Minibinder variants against a DUF4843 domain-containing protein

The target was a DUF4843 domain-containing protein from Sphingobacterium.

Target sequence: MKTYISLLAVLISVLFTSCFKDHEEDFYLPDFRIEFQDAVMNTNSPGLSYPILKELRNKAGVQKYQVNLIGGLKDTDQTVKVRIRPESTAKADQHYKLPKGSELVIPANSAFGYFEVEIPELTNTTAVSLVFDLESNDQLKVSANYSTLGLTIRK

Starting binder sequence: QRLIPEPLEDEDGRLYLVVPDATDEQQRIADRMMERAARKARGSGNYQNVMRTAEYIFDHYYDEYFAQ

All structures and binding effects described here were predicted by computation, and none was measured.

The first variant was N49M/Y56W, both in the binder's helix 2. N49 had hydrogen-bonded to the backbone of target L69, while Y56 had rested against target L29 and R33 and hydrogen-bonded to D31. As far as binding the target went, the pair was predicted to be detrimental, and the starting design was retained. The variant could not be placed reliably on the target. Losing the amide or the hydroxyl may have cost a hydrogen bond, but the effects could not be separated.

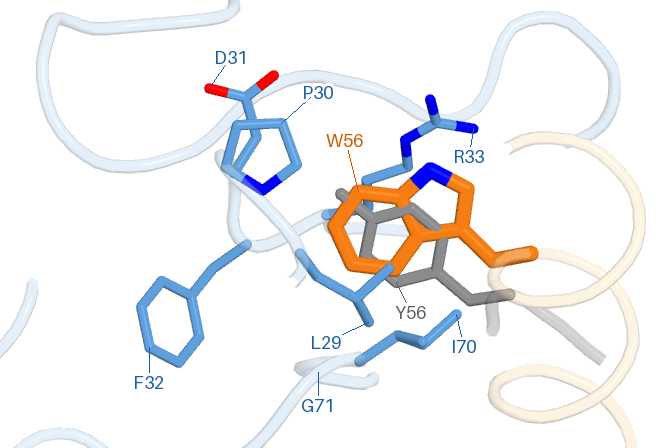
Binder Y56W near target L29, D31 and R33, with the old side chain in gray, the new one in orange and target residues in blue. Throughout, dashed lines are the polar contacts of just the one model drawn; the text goes by what most predictions agree on, which may be fewer bonds.

R32K/M33Q/Y56F changed binder Y56 again, along with R32 and M33 in helix 1, which both lay against target F27. This variant was predicted to bind far more loosely than the start and was dropped. No dependable complex emerged. A polar glutamine may be a poor partner for the ring of target F27, and phenylalanine lacks tyrosine's hydroxyl, though no swap could be blamed individually.

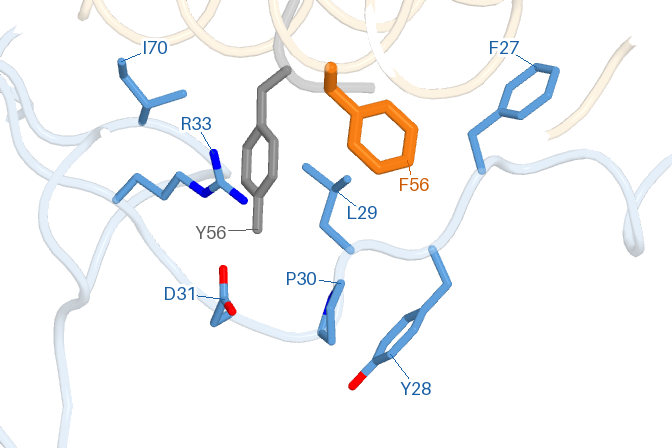
Binder Y56F, overlaid on the earlier design's pose, near target L29, D31 and R33.

Y61I replaced a helix 2 tyrosine that touched target F27 and hydrogen-bonded to the backbone of target Y28. By prediction, the swap likely disfavored complex formation relative to the start, and it was not kept. The binding geometry was uncertain. Isoleucine is shorter and has no hydrogen-bonding group in its side chain, so hydrophobicity alone seemed insufficient here.

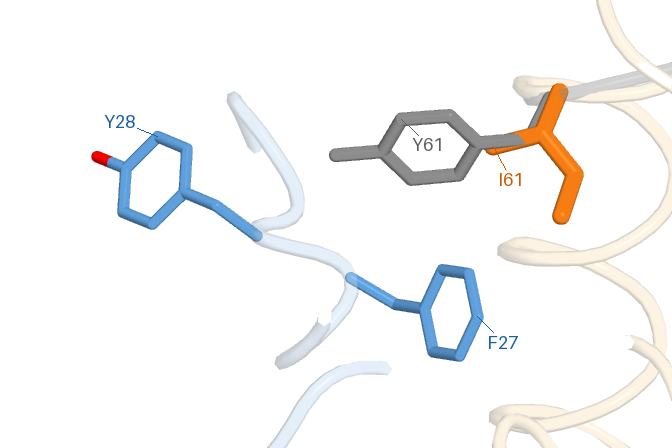
Binder Y61I, overlaid on the earlier design's pose, beside target F27 and Y28.

N49Y/Y65V altered binder N49, the partner of the target L69 backbone, and binder Y65, which lay on target F27 from the end of helix 2. For binding, the combination was computed to be detrimental, leaving the start as the best design so far. Its contacts could not be assigned with confidence. Both variants that replaced N49 fared worse, which fit a preference for a small amide, but each carried a second swap.

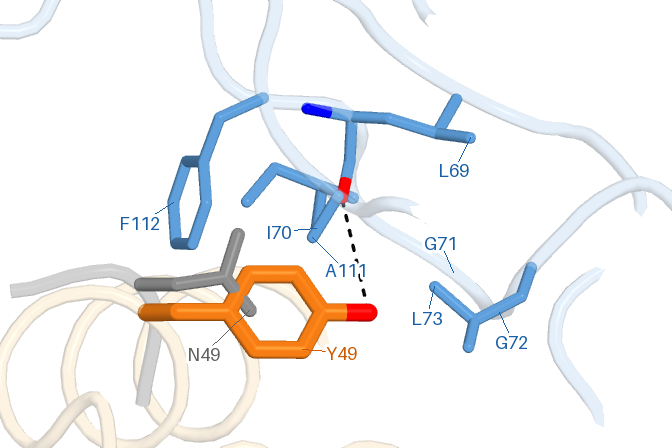
Binder N49Y near target L69, I70, A111 and F112.

I29V shortened a binder side chain in helix 1 that touched target F27. The variant was predicted to bind about as well as the start and was not adopted. Valine still reached F27, and binder R32 gained a hydrogen bond to target H23. The extra methyl group of isoleucine apparently mattered little.

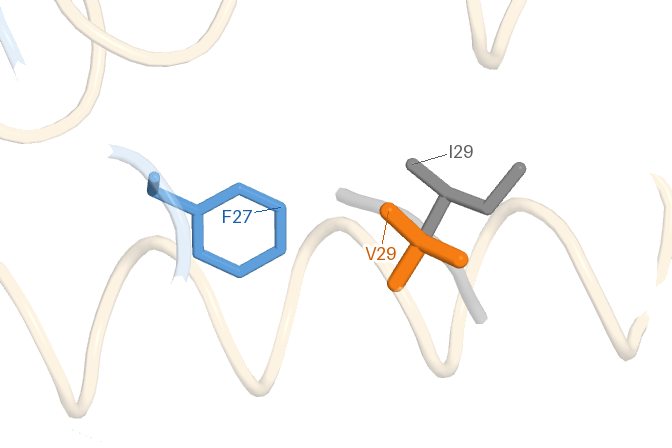
Binder I29V beside target F27.

R36E/R52K replaced an arginine in each binder helix. R36 had leaned on target F27, and R52 had formed a salt bridge with target E35 while touching V40, I70 and Y146. The prediction was that the pair strongly favored complex formation, and it became the best design so far.

Binder E36 still touched target F27, and binder K52 kept the salt bridge and the contact with target I70. Elsewhere, binder K40 gained a hydrogen bond to the target F27 backbone, binder Y56 reached target G71, and binder I29 lost touch with F27. Removing R36 may have let K40, a helical turn away, settle against the target backbone. The contacts of the swapped residues did not themselves explain so large a gain.

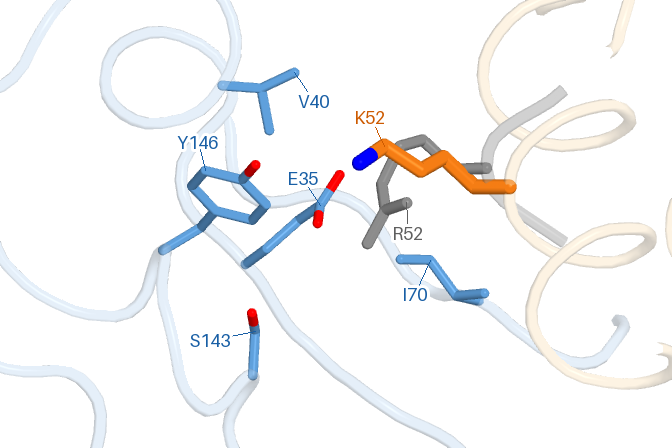
Binder R52K among target E35, V40, I70 and Y146.

A41Y enlarged a residue at the end of binder helix 1 that had only grazed target G72 and L73. In terms of predicted binding, the swap was highly beneficial, and it was carried forward with R36E/R52K. The tyrosine lay against target G71, G72, L73 and A111 and hydrogen-bonded to the backbone of L69, G71 and G72. Binder N49 also gained contact with target I70, while binder Y56 left target G71. Glycines leave a loop's backbone accessible, so a flat ring with a polar tip probably suited a space that alanine had left unfilled.

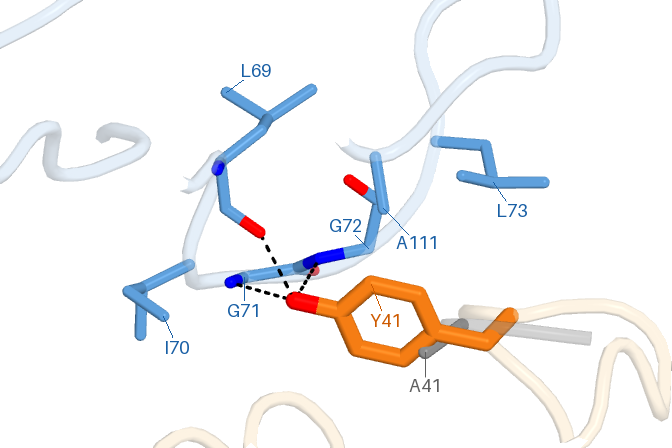
Binder A41Y beside target L69, G71, G72, L73 and A111.

M33L/E36A/K40F fell entirely in binder helix 1. M33 had touched target F27, and E36 had touched both F27 and the like-charged target D26. K40 had contacted target L29 and G71, hydrogen-bonded to the F27 backbone, and paired its own backbone with that of target L73. The variant was expected to bind much more loosely than the best design so far and was set aside. It gave no trustworthy bound arrangement. Phenylalanine cannot supply lysine's side-chain hydrogen bond, and branched leucine may have fitted less well than methionine.

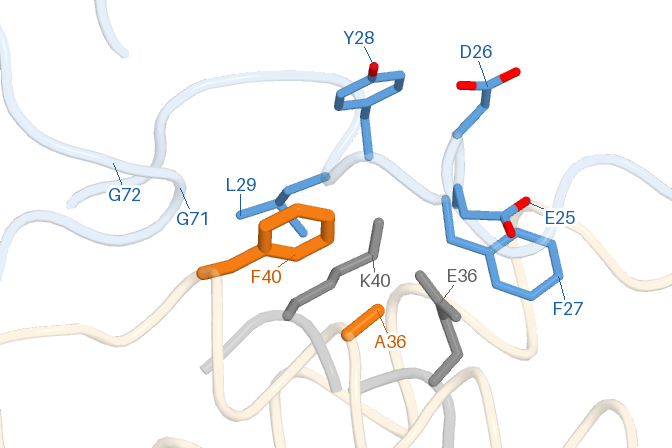
Binder K40F and E36A near target D26, F27, L29 and G71.

K52R/H60Y came next. Binder K52 had bridged to target E35 and touched V40 and I70, while binder H60, also in helix 2, had rested on target L29 and P30. As modelled, the pair likely left complex formation about unchanged, and it was not kept. R52 held the salt bridge and touched target I70 and Y146, and Y60 covered the same residues as histidine. Either positive residue appeared workable at position 52, although opposing effects of the swaps could have cancelled.

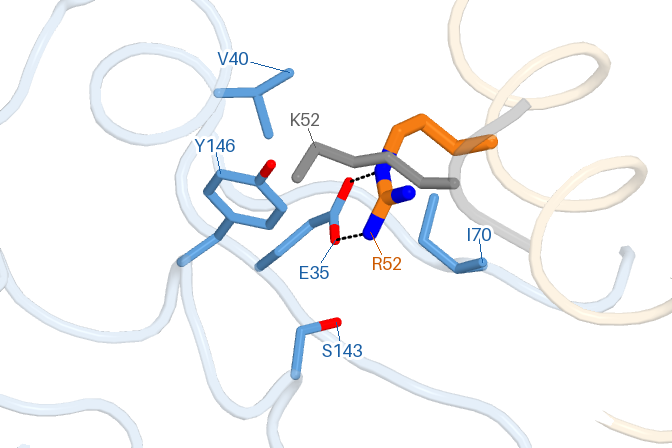
Binder K52R among target E35, V40, I70 and Y146.

T53H/Y61W/Y65N ran along binder helix 2. T53 had sat against target G71 and hydrogen-bonded to its backbone. Both tyrosines had touched target F27, with Y61 also contacting target Y28 and bonding to its backbone. Where binding was concerned, the set was predicted to be severely detrimental, and it was discarded. No reliable placement was found. Histidine may have crowded the target's glycine loop, and the other swaps may have disturbed the aromatic cover around F27.

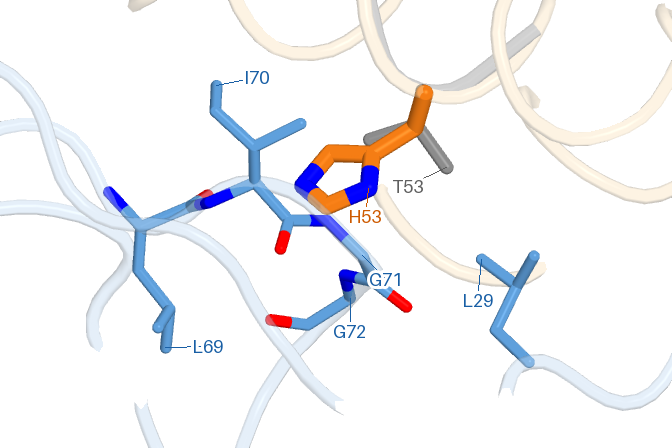
Binder T53H, overlaid on the earlier design's pose, near target I70, G71 and G72.

T53Y/Y61Q again changed the binder residues that bonded to the backbone of target G71 and Y28. Computed binding was far looser than for the best design so far, which stayed in place. The bound geometry was unresolved. Tyrosine may have been too bulky for the threonine site, but loss of the ring at position 61 was also plausible, given the result for Y61I alone.

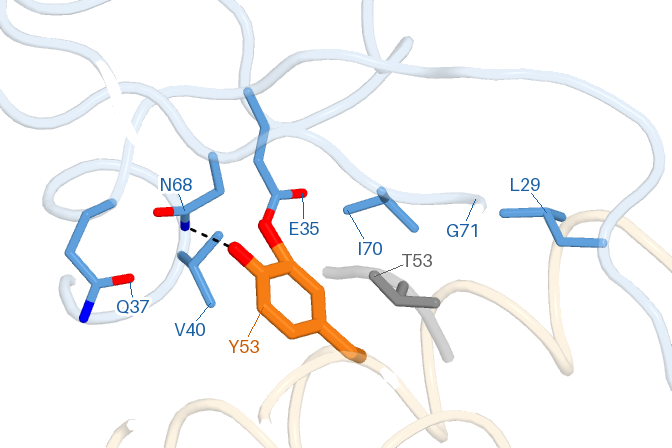
Binder T53Y near target L29, E35, I70 and G71.

In R32H/K40Y/H60D, the outgoing binder R32 had formed a salt bridge with target E25 and touched F27. Binder K40 had bonded to the backbone of target F27 and L73 and touched L29 and G71, and binder H60 had lain on target L29 and P30. The calculation indicated that these swaps strongly disfavored complex formation, and none was kept.

H32 touched target E24 and F27 and bonded to the E25 backbone. Y40 retained the backbone bonds but lay against target F27 and Y28, and D60 formed a salt bridge with target R33. Binder R42 gained a bond to the target L73 backbone, while binder Y56 lost its hold on target D31. The new polar contacts perhaps failed to offset the lost E25 salt bridge and the reduced coverage of target L29 through D31.

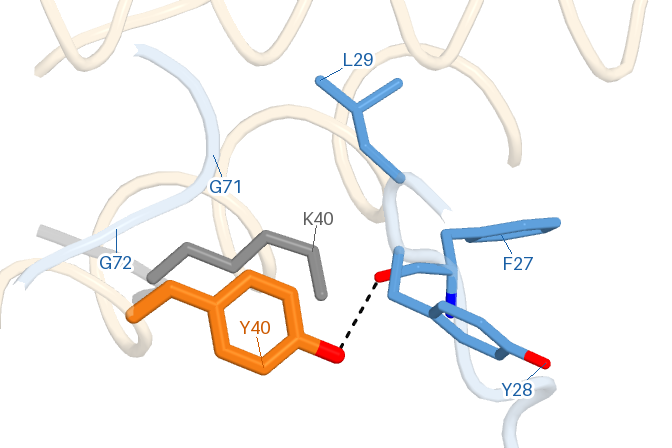
Binder K40Y near target F27, Y28, L29 and G71.

M33W changed only the binder methionine that lay against target F27. As far as predicted binding went, it was very detrimental and was rejected. The binder had no well-defined position on the target. With other binder side chains already surrounding F27, there was probably room for a flexible methionine but not for a rigid indole.

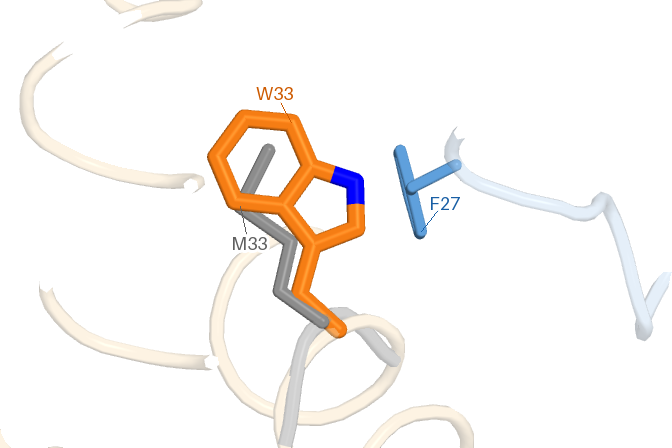
Binder M33W, overlaid on the earlier design's pose, beside target F27.

E36A/N46A/H60Y spanned both helices and the loop between them. Binder E36 had touched target F27 and the similarly charged D26, binder N46 had touched target A111 and F112, and binder H60 had touched target L29 and P30. This variant was predicted to bind more tightly and became the best design so far.

A36 kept contact with target F27, A46 with F112, and Y60 with L29 and P30. Binder R39 and K40 gained hydrogen bonds to the backbone of target E25 and D26, respectively, and binder N49 reached target F112. Relief of charge repulsion near D26 was a plausible reason, although no swap was isolated. E36A had also been part of M33L/E36A/K40F, which suggested that the trouble there came from its companions.

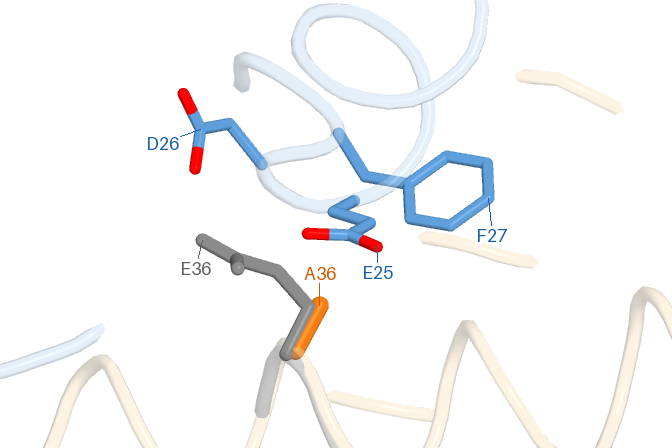
Binder E36A beside target E25, D26 and F27.

Y41R replaced the binder tyrosine that bonded to the backbone of target L69, G71 and G72 and lay along G71, G72, L73 and A111. The swap was predicted to disfavor complex formation heavily, so tyrosine stayed. No credible bound structure was obtained. Arginine can donate hydrogen bonds, but its flexible, charged chain presumably could not reproduce the fit of the ring and hydroxyl.

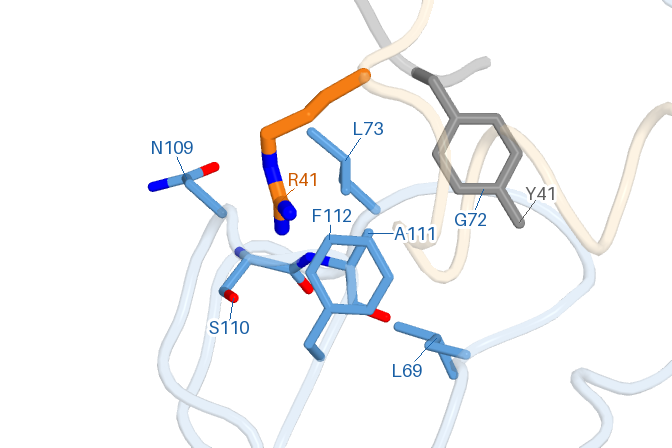
Binder Y41R, overlaid on the earlier design's pose, near target L69, G72, L73 and A111.

I57W/Y65K changed binder I57, which touched target F27 and L29 from helix 2, and binder Y65, which touched F27 and hydrogen-bonded to target E24. For binding the target, the pair was computed to be strongly detrimental and was not kept. W57 contacted target L29, P30 and G71 but no longer F27, and K65 made no lasting contact. Binder R39 and K40 also lost their bonds to the backbone of target E25 through F27. Added bulk at 57 and the missing ring at 65 may have loosened the grip on that whole segment.

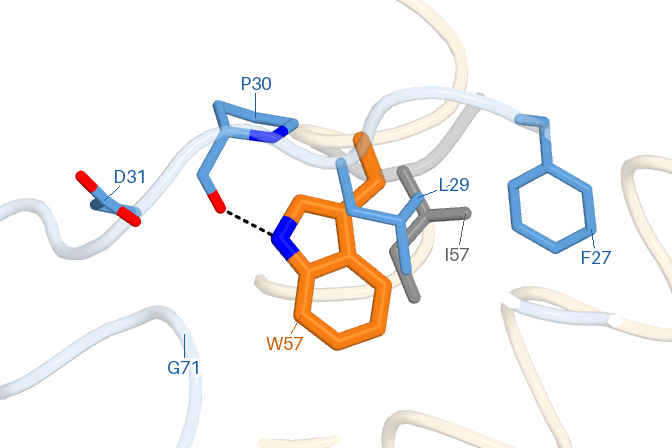
Binder I57W near target F27, L29, P30 and G71.

The best design overall carried R36A/A41Y/N46A/R52K/H60Y relative to the start. It was predicted to bind far better than the starting design, and its interface was modelled with confidence.

Final binder sequence: QRLIPEPLEDEDGRLYLVVPDATDEQQRIADRMMEAAARKYRGSGAYQNVMKTAEYIFDYYYDEYFAQ

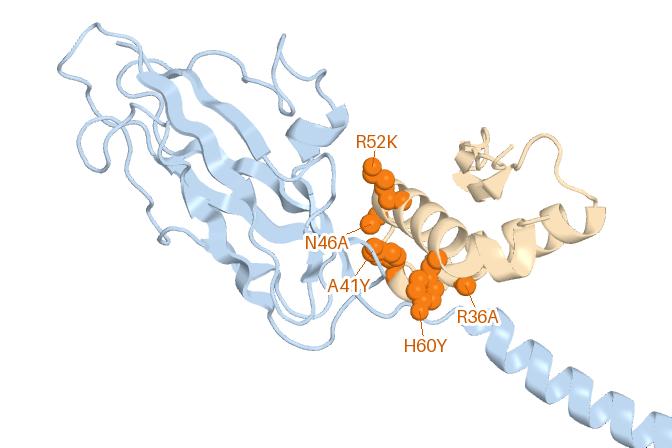
The whole final complex, with the target in pale blue, the binder in pale orange and the side chains that differ from the start as orange spheres.

The predictions favored a binder that enclosed target F27 and L29 in hydrophobic side chains while hydrogen-bonding to exposed target backbone. Binder M33, A36, I57, Y61 and Y65 surrounded F27, and Y56, I57 and Y60 covered L29. Single swaps supported methionine over tryptophan at 33 and tyrosine over isoleucine at 61, whereas position 29 tolerated valine. At the target's L69 to L73 segment, the clearest preference was for tyrosine at binder position 41, well ahead of alanine or arginine.

With less certainty, because the swaps came in groups, the predictions favored small polar residues at binder 49 and 53 and lysine at 40 for backbone hydrogen bonds. They also favored a positive residue at 52 opposite target E35, and alanine at 36 and 46. The changes to avoid were added bulk at binder 33, 40, 53 or 57, replacement of the tyrosines at 41, 56, 61 or 65, and an acid in place of the ring at 60.